# Nanobody substitutions against a PAS fold-3 domain-containing protein

The target is a PAS fold-3 domain-containing protein from *Zhengella mangrovi*.

Target sequence: MAINNAAPRGDLMKIEISPQRVNEQSMHDVGLQGANLLDVLAQFEEFGIWRFDLGVGLAYFSRDACLLQGMRPKTGAMDLLRLASHYHPDDRPYFLECIEDAISRKSGFRYVLRTLVTEEGDQPRVVEVNGRYRLNDRNGSELYGTIRQVRTRVRSVDLNT

Starting nanobody, numbered sequentially rather than by an antibody scheme: QVQLVESGGGLVQAGGSLRLSCAASGRTFSSFVMGWFRQAPGKEREFVAAISKKGALTYYADSVKGRFTISRDNAKNTVYLQMNSLKPEDTAVYYCAALEGGFFLATIPGAYDYWGQGTQVTVSS

Predicted starting complex, target first:
């Protein structure tokens, strides 16, 4: 899969994700009984999950969610302004606006923003975050979702040795 | 121009509660991030709490988390600071401030465009 025009510009893109999901898949369907899904995904690329507890104002990140945003892999709870500081300065206003809009509308969201992590060629690492709003077991509001790295395209390997 | 007027300060015993109010006049209140700061004698002004333009995001200094709650009512052009479980070290002049910029600047006093005159809060032991 190639994405020729996926360069991030700091622009916010919000996508309301339908609450309806088709969850008929199982690790058992492909003979990977007993495997943890996050462990399977981690064999191929960094793929993170996260949760933001709106009542206490703290975000929690899986190991890959930490690494993707330039945090130590066991970074604990993180407040919103500290989290914003892990994003490119020009993108921080969009990050905060996206989160506020999601909370205000009680809706899902998606953003593609630059982090402060530097990749090869001095390119900023770009992450795609997808989130949803929900009420947790204590009727508290929270956001939760996924994070992964966005790459501009997949390049064919030229074996010119 | 924006004018900010704090009220609700006073003398209270340790463990008690106070509710500060800050009334804004002038430009559209909903266009500002609102913050509370405080300054004890001989000390620098310090951040207490902030609330985003729409009220969905809040942020607190570690020293007041769990005890203080910031809120706003955009229909009344007012921001509030509910202060519970007050301690003698909370004694200070409390200032309301308005920031036209983004919420990421909310803890920086120099980023705020407008300031109130302050209201004294004294917590006795």

All structures and binding outcomes described here come from computational prediction, not from measurement.

## 1. Candidate K54L+L105I

K54L+L105I is expected to reduce affinity relative to the starting design. Binder Lys54, in CDR2, lies against target Glu100, hydrogen-bonds to it through the backbone and forms a salt bridge with target Asp101. Leucine cannot supply that charge pair. Binder Leu105, in CDR3, has no consistent contact with the target. The candidate yields no reliable pose, and the effects of its substitutions cannot be separated. The starting sequence remains the working design.

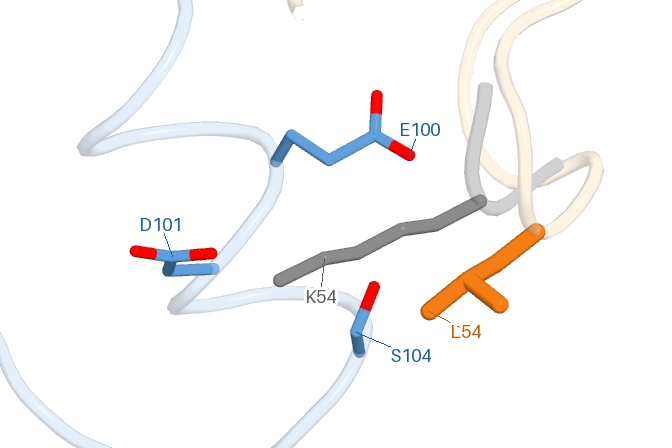
K54L near target Glu100, Asp101 and Ser104, with the old side chain in gray, the new one in orange and target residues in blue. In every panel, a dashed line is a polar contact in that particular model; only those that persist from model to model count as bonds in the text.

## 2. Candidate G55D+Y59F

G55D+Y59F is also predicted to reduce affinity, and is set aside. In CDR2, binder Gly55 only grazes target Glu100, while binder Tyr59 hydrogen-bonds to target Asp79 and rests against both Asp79 and Leu81. The model cannot place the candidate with confidence. Aspartate may bring an unwelcome negative charge close to Glu100, and phenylalanine lacks tyrosine's hydrogen-bonding hydroxyl, so either could be responsible.

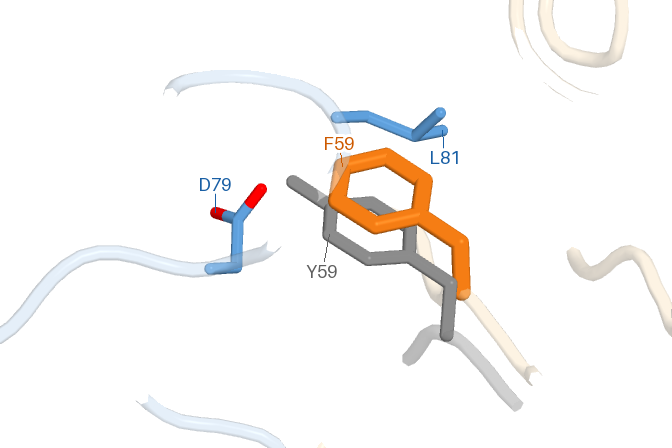
Y59F beside target Asp79 and Leu81.

## 3. Candidate K53R+F104D

With K53R+F104D, affinity is expected to rise greatly. In CDR3, binder Phe104 contacts target Pro93 and Leu96, and Asp104 retains these contacts while also reaching target Arg92. In CDR2, binder Lys53 brushes target Glu100, and Arg53 lightly touches Glu97 as well.

Both new side chains sit near target residues of opposite charge, which suggests an electrostatic benefit, although neither forms a salt bridge in this model. The gain belongs to the pair, and both substitutions enter the working design.

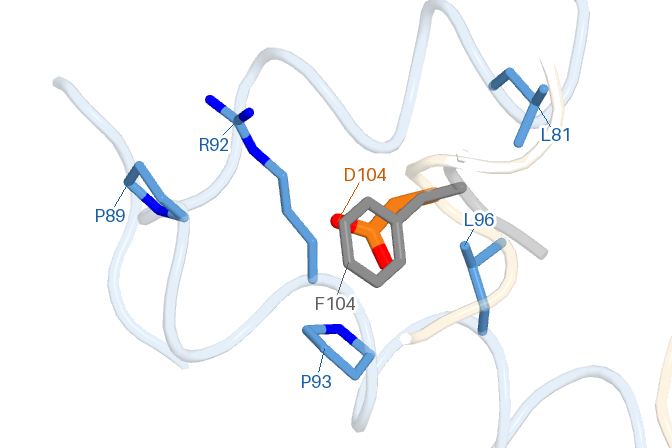
F104D among target Leu81, Pro89, Arg92, Pro93 and Leu96.

## 4. Candidate K54N

K54N is expected to leave affinity essentially unchanged. Binder Asn54 gives up lysine's salt bridge to target Asp101, keeps the packing and backbone hydrogen bond with Glu100, and adds hydrogen bonds to target Glu100 and Ser104. Nearby, binder Arg53 gains a backbone hydrogen bond to Glu100, while binder Gly55 and Ala56 lose theirs. The gains and losses appear to cancel, suggesting that the salt bridge is replaceable. The working design keeps Lys54.

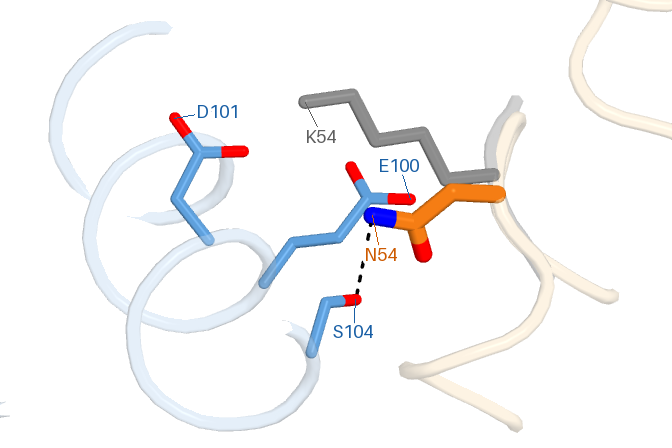
K54N with target Glu100, Asp101 and Ser104.

## 5. Candidate S52G+L57Y

A large reduction in affinity is predicted for S52G+L57Y, so neither CDR2 substitution is carried forward. Binder Ser52 hydrogen-bonds to target Glu100, and binder Leu57 nestles against target Leu80, Leu96 and Glu100. No dependable binding mode emerges for the candidate. Glycine removes the serine hydroxyl, and tyrosine puts a larger, more rigid group on a partly hydrophobic surface that may fit leucine better. This pairing alone does not show which change matters.

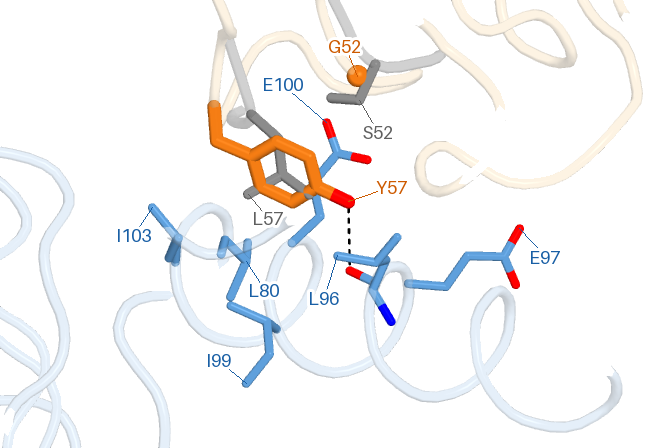
L57Y and S52G near target Leu80, Leu96, Glu97, Ile99, Glu100 and Ile103.

## 6. Candidate D104R

D104R is expected to reduce affinity sharply. Binder Asp104 sits against target Arg92, Pro93 and Leu96, whereas the arginine variant has no trustworthy pose. A long, positively charged side chain would probably be repelled by Arg92 and could crowd the neighboring helical surface. Because this substitution stands alone, it shows that the predictions clearly prefer aspartate to arginine here. Asp104 stays.

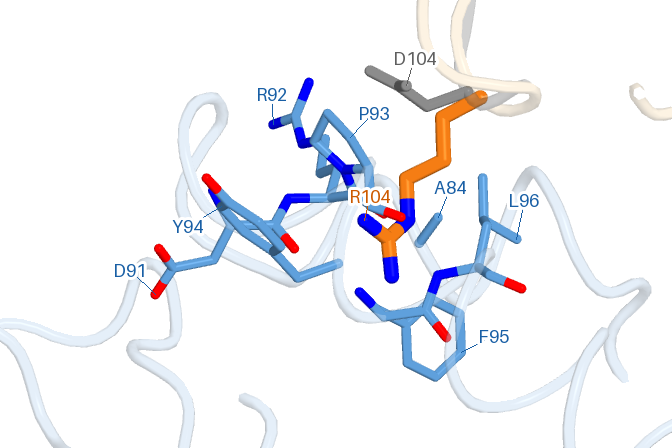
D104R laid onto the earlier design's pose, near target Arg92, Pro93 and Leu96.

## 7. Candidate A56Q+G102N

For A56Q+G102N, the model predicts a steep drop in affinity. In CDR2, binder Gln56 preserves alanine's backbone hydrogen bond to target Glu100 and its contacts with Glu100 and Ile103, and extends to target Ser104. In CDR3, binder Asn102 presses against target Pro93, which Gly102 only skims, while binder Asp104 loses contact with that proline.

The contacts do not readily account for so large a drop. Both substitutions enlarge small residues, so crowding or altered loop geometry is possible. The working design retains Ala56 and Gly102.

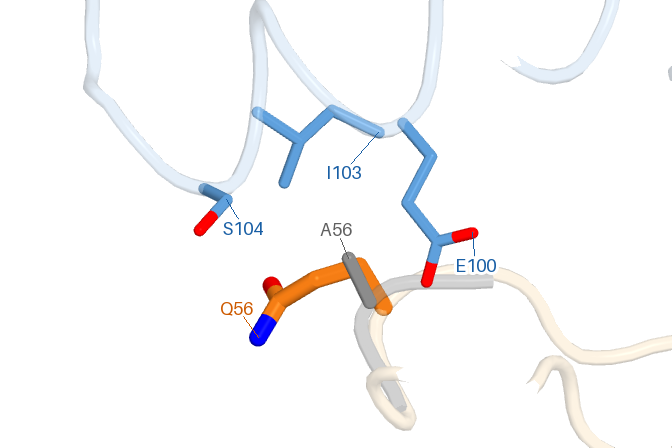
A56Q beside target Glu100, Ile103 and Ser104.

## 8. Candidate R53Y+L57Y

R53Y+L57Y is expected to reduce affinity substantially and is not adopted. The candidate cannot be positioned reliably on the target. Tyrosine at binder position 53 removes a positive charge from the vicinity of target Glu97 and Glu100. At binder position 57, it again replaces the leucine that meets target Leu80, Leu96 and Glu100. The recurrence casts suspicion on L57Y, though the loss of Arg53 may contribute.

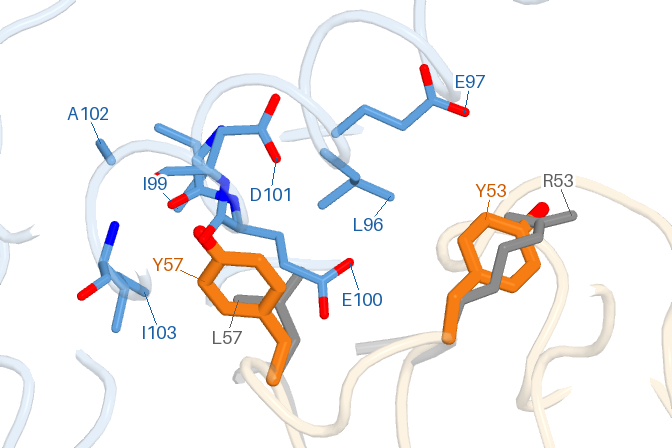
L57Y and R53Y laid onto the earlier design's pose, near target Leu96, Glu97, Glu100 and Ile103.

## 9. Candidate S52K

Affinity is predicted to fall markedly with S52K. Binder Ser52 hydrogen-bonds to target Glu100, and the lysine variant gives no convincing complex. Although a positive charge might seem suited to a glutamate, lysine is much longer than serine and probably lacks room where CDR2 closely approaches the target helix. The working design is unchanged.

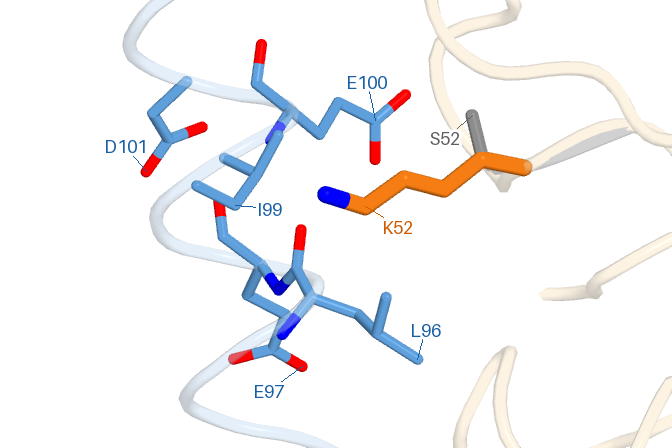
S52K laid onto the earlier design's pose, near target Leu96, Glu97, Ile99, Glu100 and Asp101.

## 10. Candidate K54L

On its own, K54L is expected to enhance affinity, and it joins the working design. Binder Leu54 maintains the backbone hydrogen bond and packing with target Glu100 but loses the salt bridge to target Asp101. No new contact explains the gain. Leucine may cover the nonpolar part of the glutamate side chain without the cost of stripping water from a charged lysine.

The same substitution appears in candidate 1 with the opposite predicted outcome. The difference could lie in L105I or in the absence of Arg53 and Asp104 from that earlier binder.

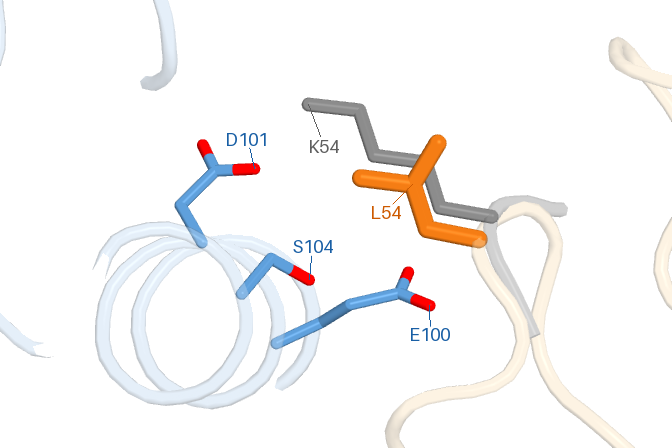
K54L beside target Glu100, Asp101 and Ser104.

## 11. Candidate Y59N

Y59N is expected to reduce affinity by a wide margin. Binder Tyr59 provides both a hydrogen bond to target Asp79 and a ring that lies against Asp79 and Leu81. With asparagine, the predicted placement becomes uncertain. Asparagine can form hydrogen bonds, but it is probably too short to reproduce this one and offers little surface to Leu81. Together with candidate 2, this suggests that both the ring and the hydroxyl matter, although Y59F is not tested alone. Tyr59 is kept.

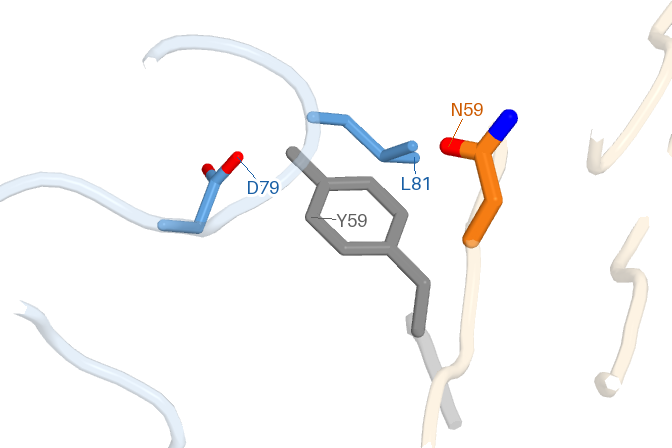
Y59N near target Asp79 and Leu81.

## 12. Candidate F103L

The prediction for F103L is reduced affinity. In the working design, binder Phe103 of CDR3 spans target Leu81 and Leu96, whereas Leu103 reaches only Leu81. Both side chains are hydrophobic, so the loss probably reflects size and shape, with the aromatic ring covering more of this nonpolar patch. Phe103 remains in place.

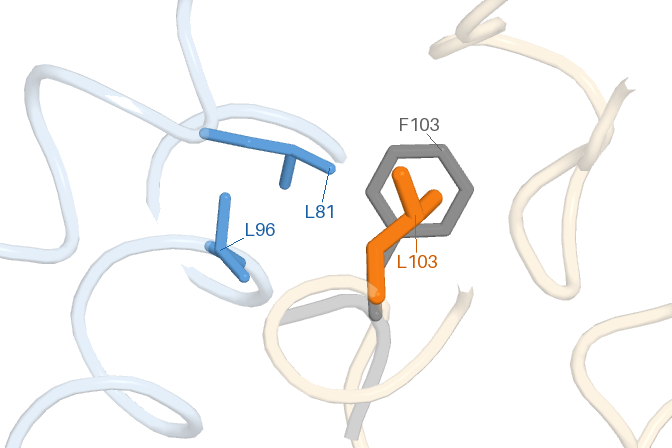
F103L with target Leu81 and Leu96.

## 13. Candidate R53H+L57Y

R53H+L57Y is predicted to reduce affinity severely, and the working design stands. The model finds no credible arrangement for the complex. Histidine is shorter than binder Arg53 and mostly uncharged at neutral pH, so it likely complements target Glu97 and Glu100 less well. Binder Leu57 is again exchanged for tyrosine next to target Leu80 and Leu96. L57Y now accompanies a large predicted loss with three different partners, making it a likely common cause, though no candidate isolates it.

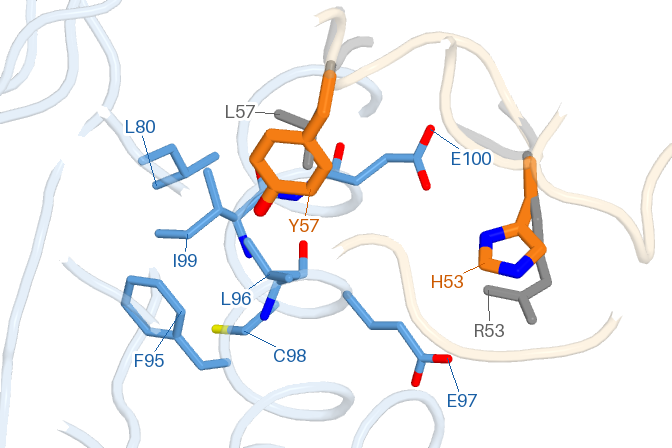
L57Y and R53H laid onto the earlier design's pose, near target Leu80, Leu96, Glu97 and Glu100.

## 14. Candidate V33I+S52G

V33I+S52G is expected to enhance affinity, and both substitutions are carried forward. Binder position 33, in CDR1, makes no persistent target contact as either valine or isoleucine. Binder Gly52 loses serine's hydrogen bond to target Glu100 and only brushes that residue. Meanwhile, binder Arg53 gains a backbone hydrogen bond to Glu100, and binder Leu54 extends its packing to target Asp101 and Ser104.

Glycine may let CDR2 settle closer to the helix, or isoleucine may support the loops indirectly, and the credit cannot be divided. The serine hydrogen bond is dispensable in this setting, which further implicates L57Y in candidate 5.

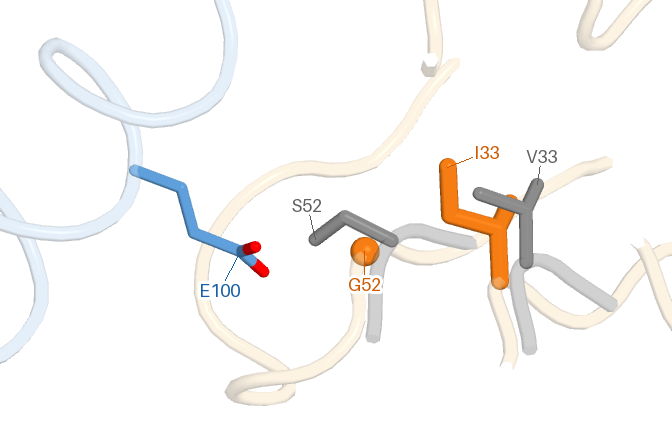
S52G and V33I, shown with target Glu100.

## 15. Candidate L54K+G102Y

L54K+G102Y is expected to reduce affinity greatly and is discarded. Binder Lys54 keeps leucine's backbone hydrogen bond to target Glu100 and its contacts with Glu100 and Ser104, and trades packing against target Asp101 for the original salt bridge. Binder Tyr102 lies against target Pro93, where glycine makes only slight contact.

These contacts do not explain the loss. The lysine reverses a substitution favored in candidate 10, and, as in candidate 7, replacing Gly102 may disturb CDR3. Neither effect is isolated here.

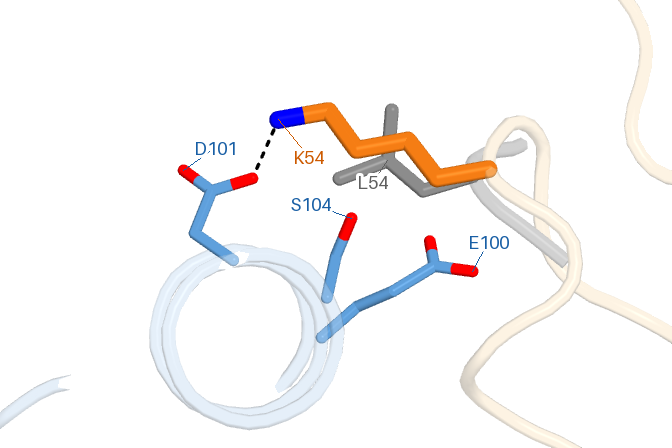
L54K beside target Glu100, Asp101 and Ser104.

## Final design and what the target favors

The best design overall is candidate 14, which carries V33I+S52G+K53R+K54L+F104D. It has a confidently modelled interface and is expected to bind far more tightly than the starting nanobody.

Final sequence: QVQLVESGGGLVQAGGSLRLSCAASGRTFSSFIMGWFRQAPGKEREFVAAIGRLGALTYYADSVKGRFTISRDNAKNTVYLQMNSLKPEDTAVYYCAALEGGFDLATIPGAYDYWGQGTQVTVSS

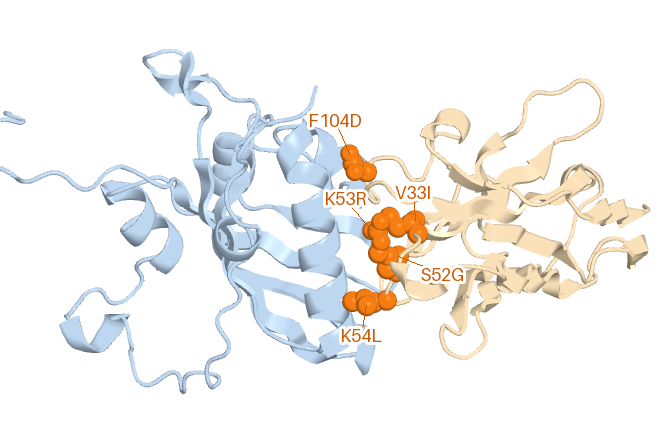
The whole final complex, with the target in pale blue, the binder in pale orange and side chains that differ from the start as orange spheres.

The predictions favor a CDR2 loop that wraps around target Glu100, with binder residues 53 through 57 forming backbone hydrogen bonds to it. The preferred loop has a small residue at position 52, with glycine favored in combination with Ile33, and retains the compact Gly55 and Ala56. Binder Arg53 forms a salt bridge with target Glu97 in the final model, while hydrophobic Leu54 is preferred to lysine despite the adjacent target Asp101.

Around this core, the predictions favor binder Leu57 against target Leu80, Tyr59 against Asp79 and Leu81, and aromatic Phe103 across Leu81 and Leu96. Small, acidic binder Asp104 suits its place beside target Arg92.

The clearest changes to avoid are lysine at binder position 52, asparagine at 59, arginine at 104 and, less severely, leucine at 103. Tyrosine at 57 and larger residues at 102 are also disfavored, though only in paired substitutions. Across these predictions, a close fit appears to matter more than adding a salt bridge or an extra contact.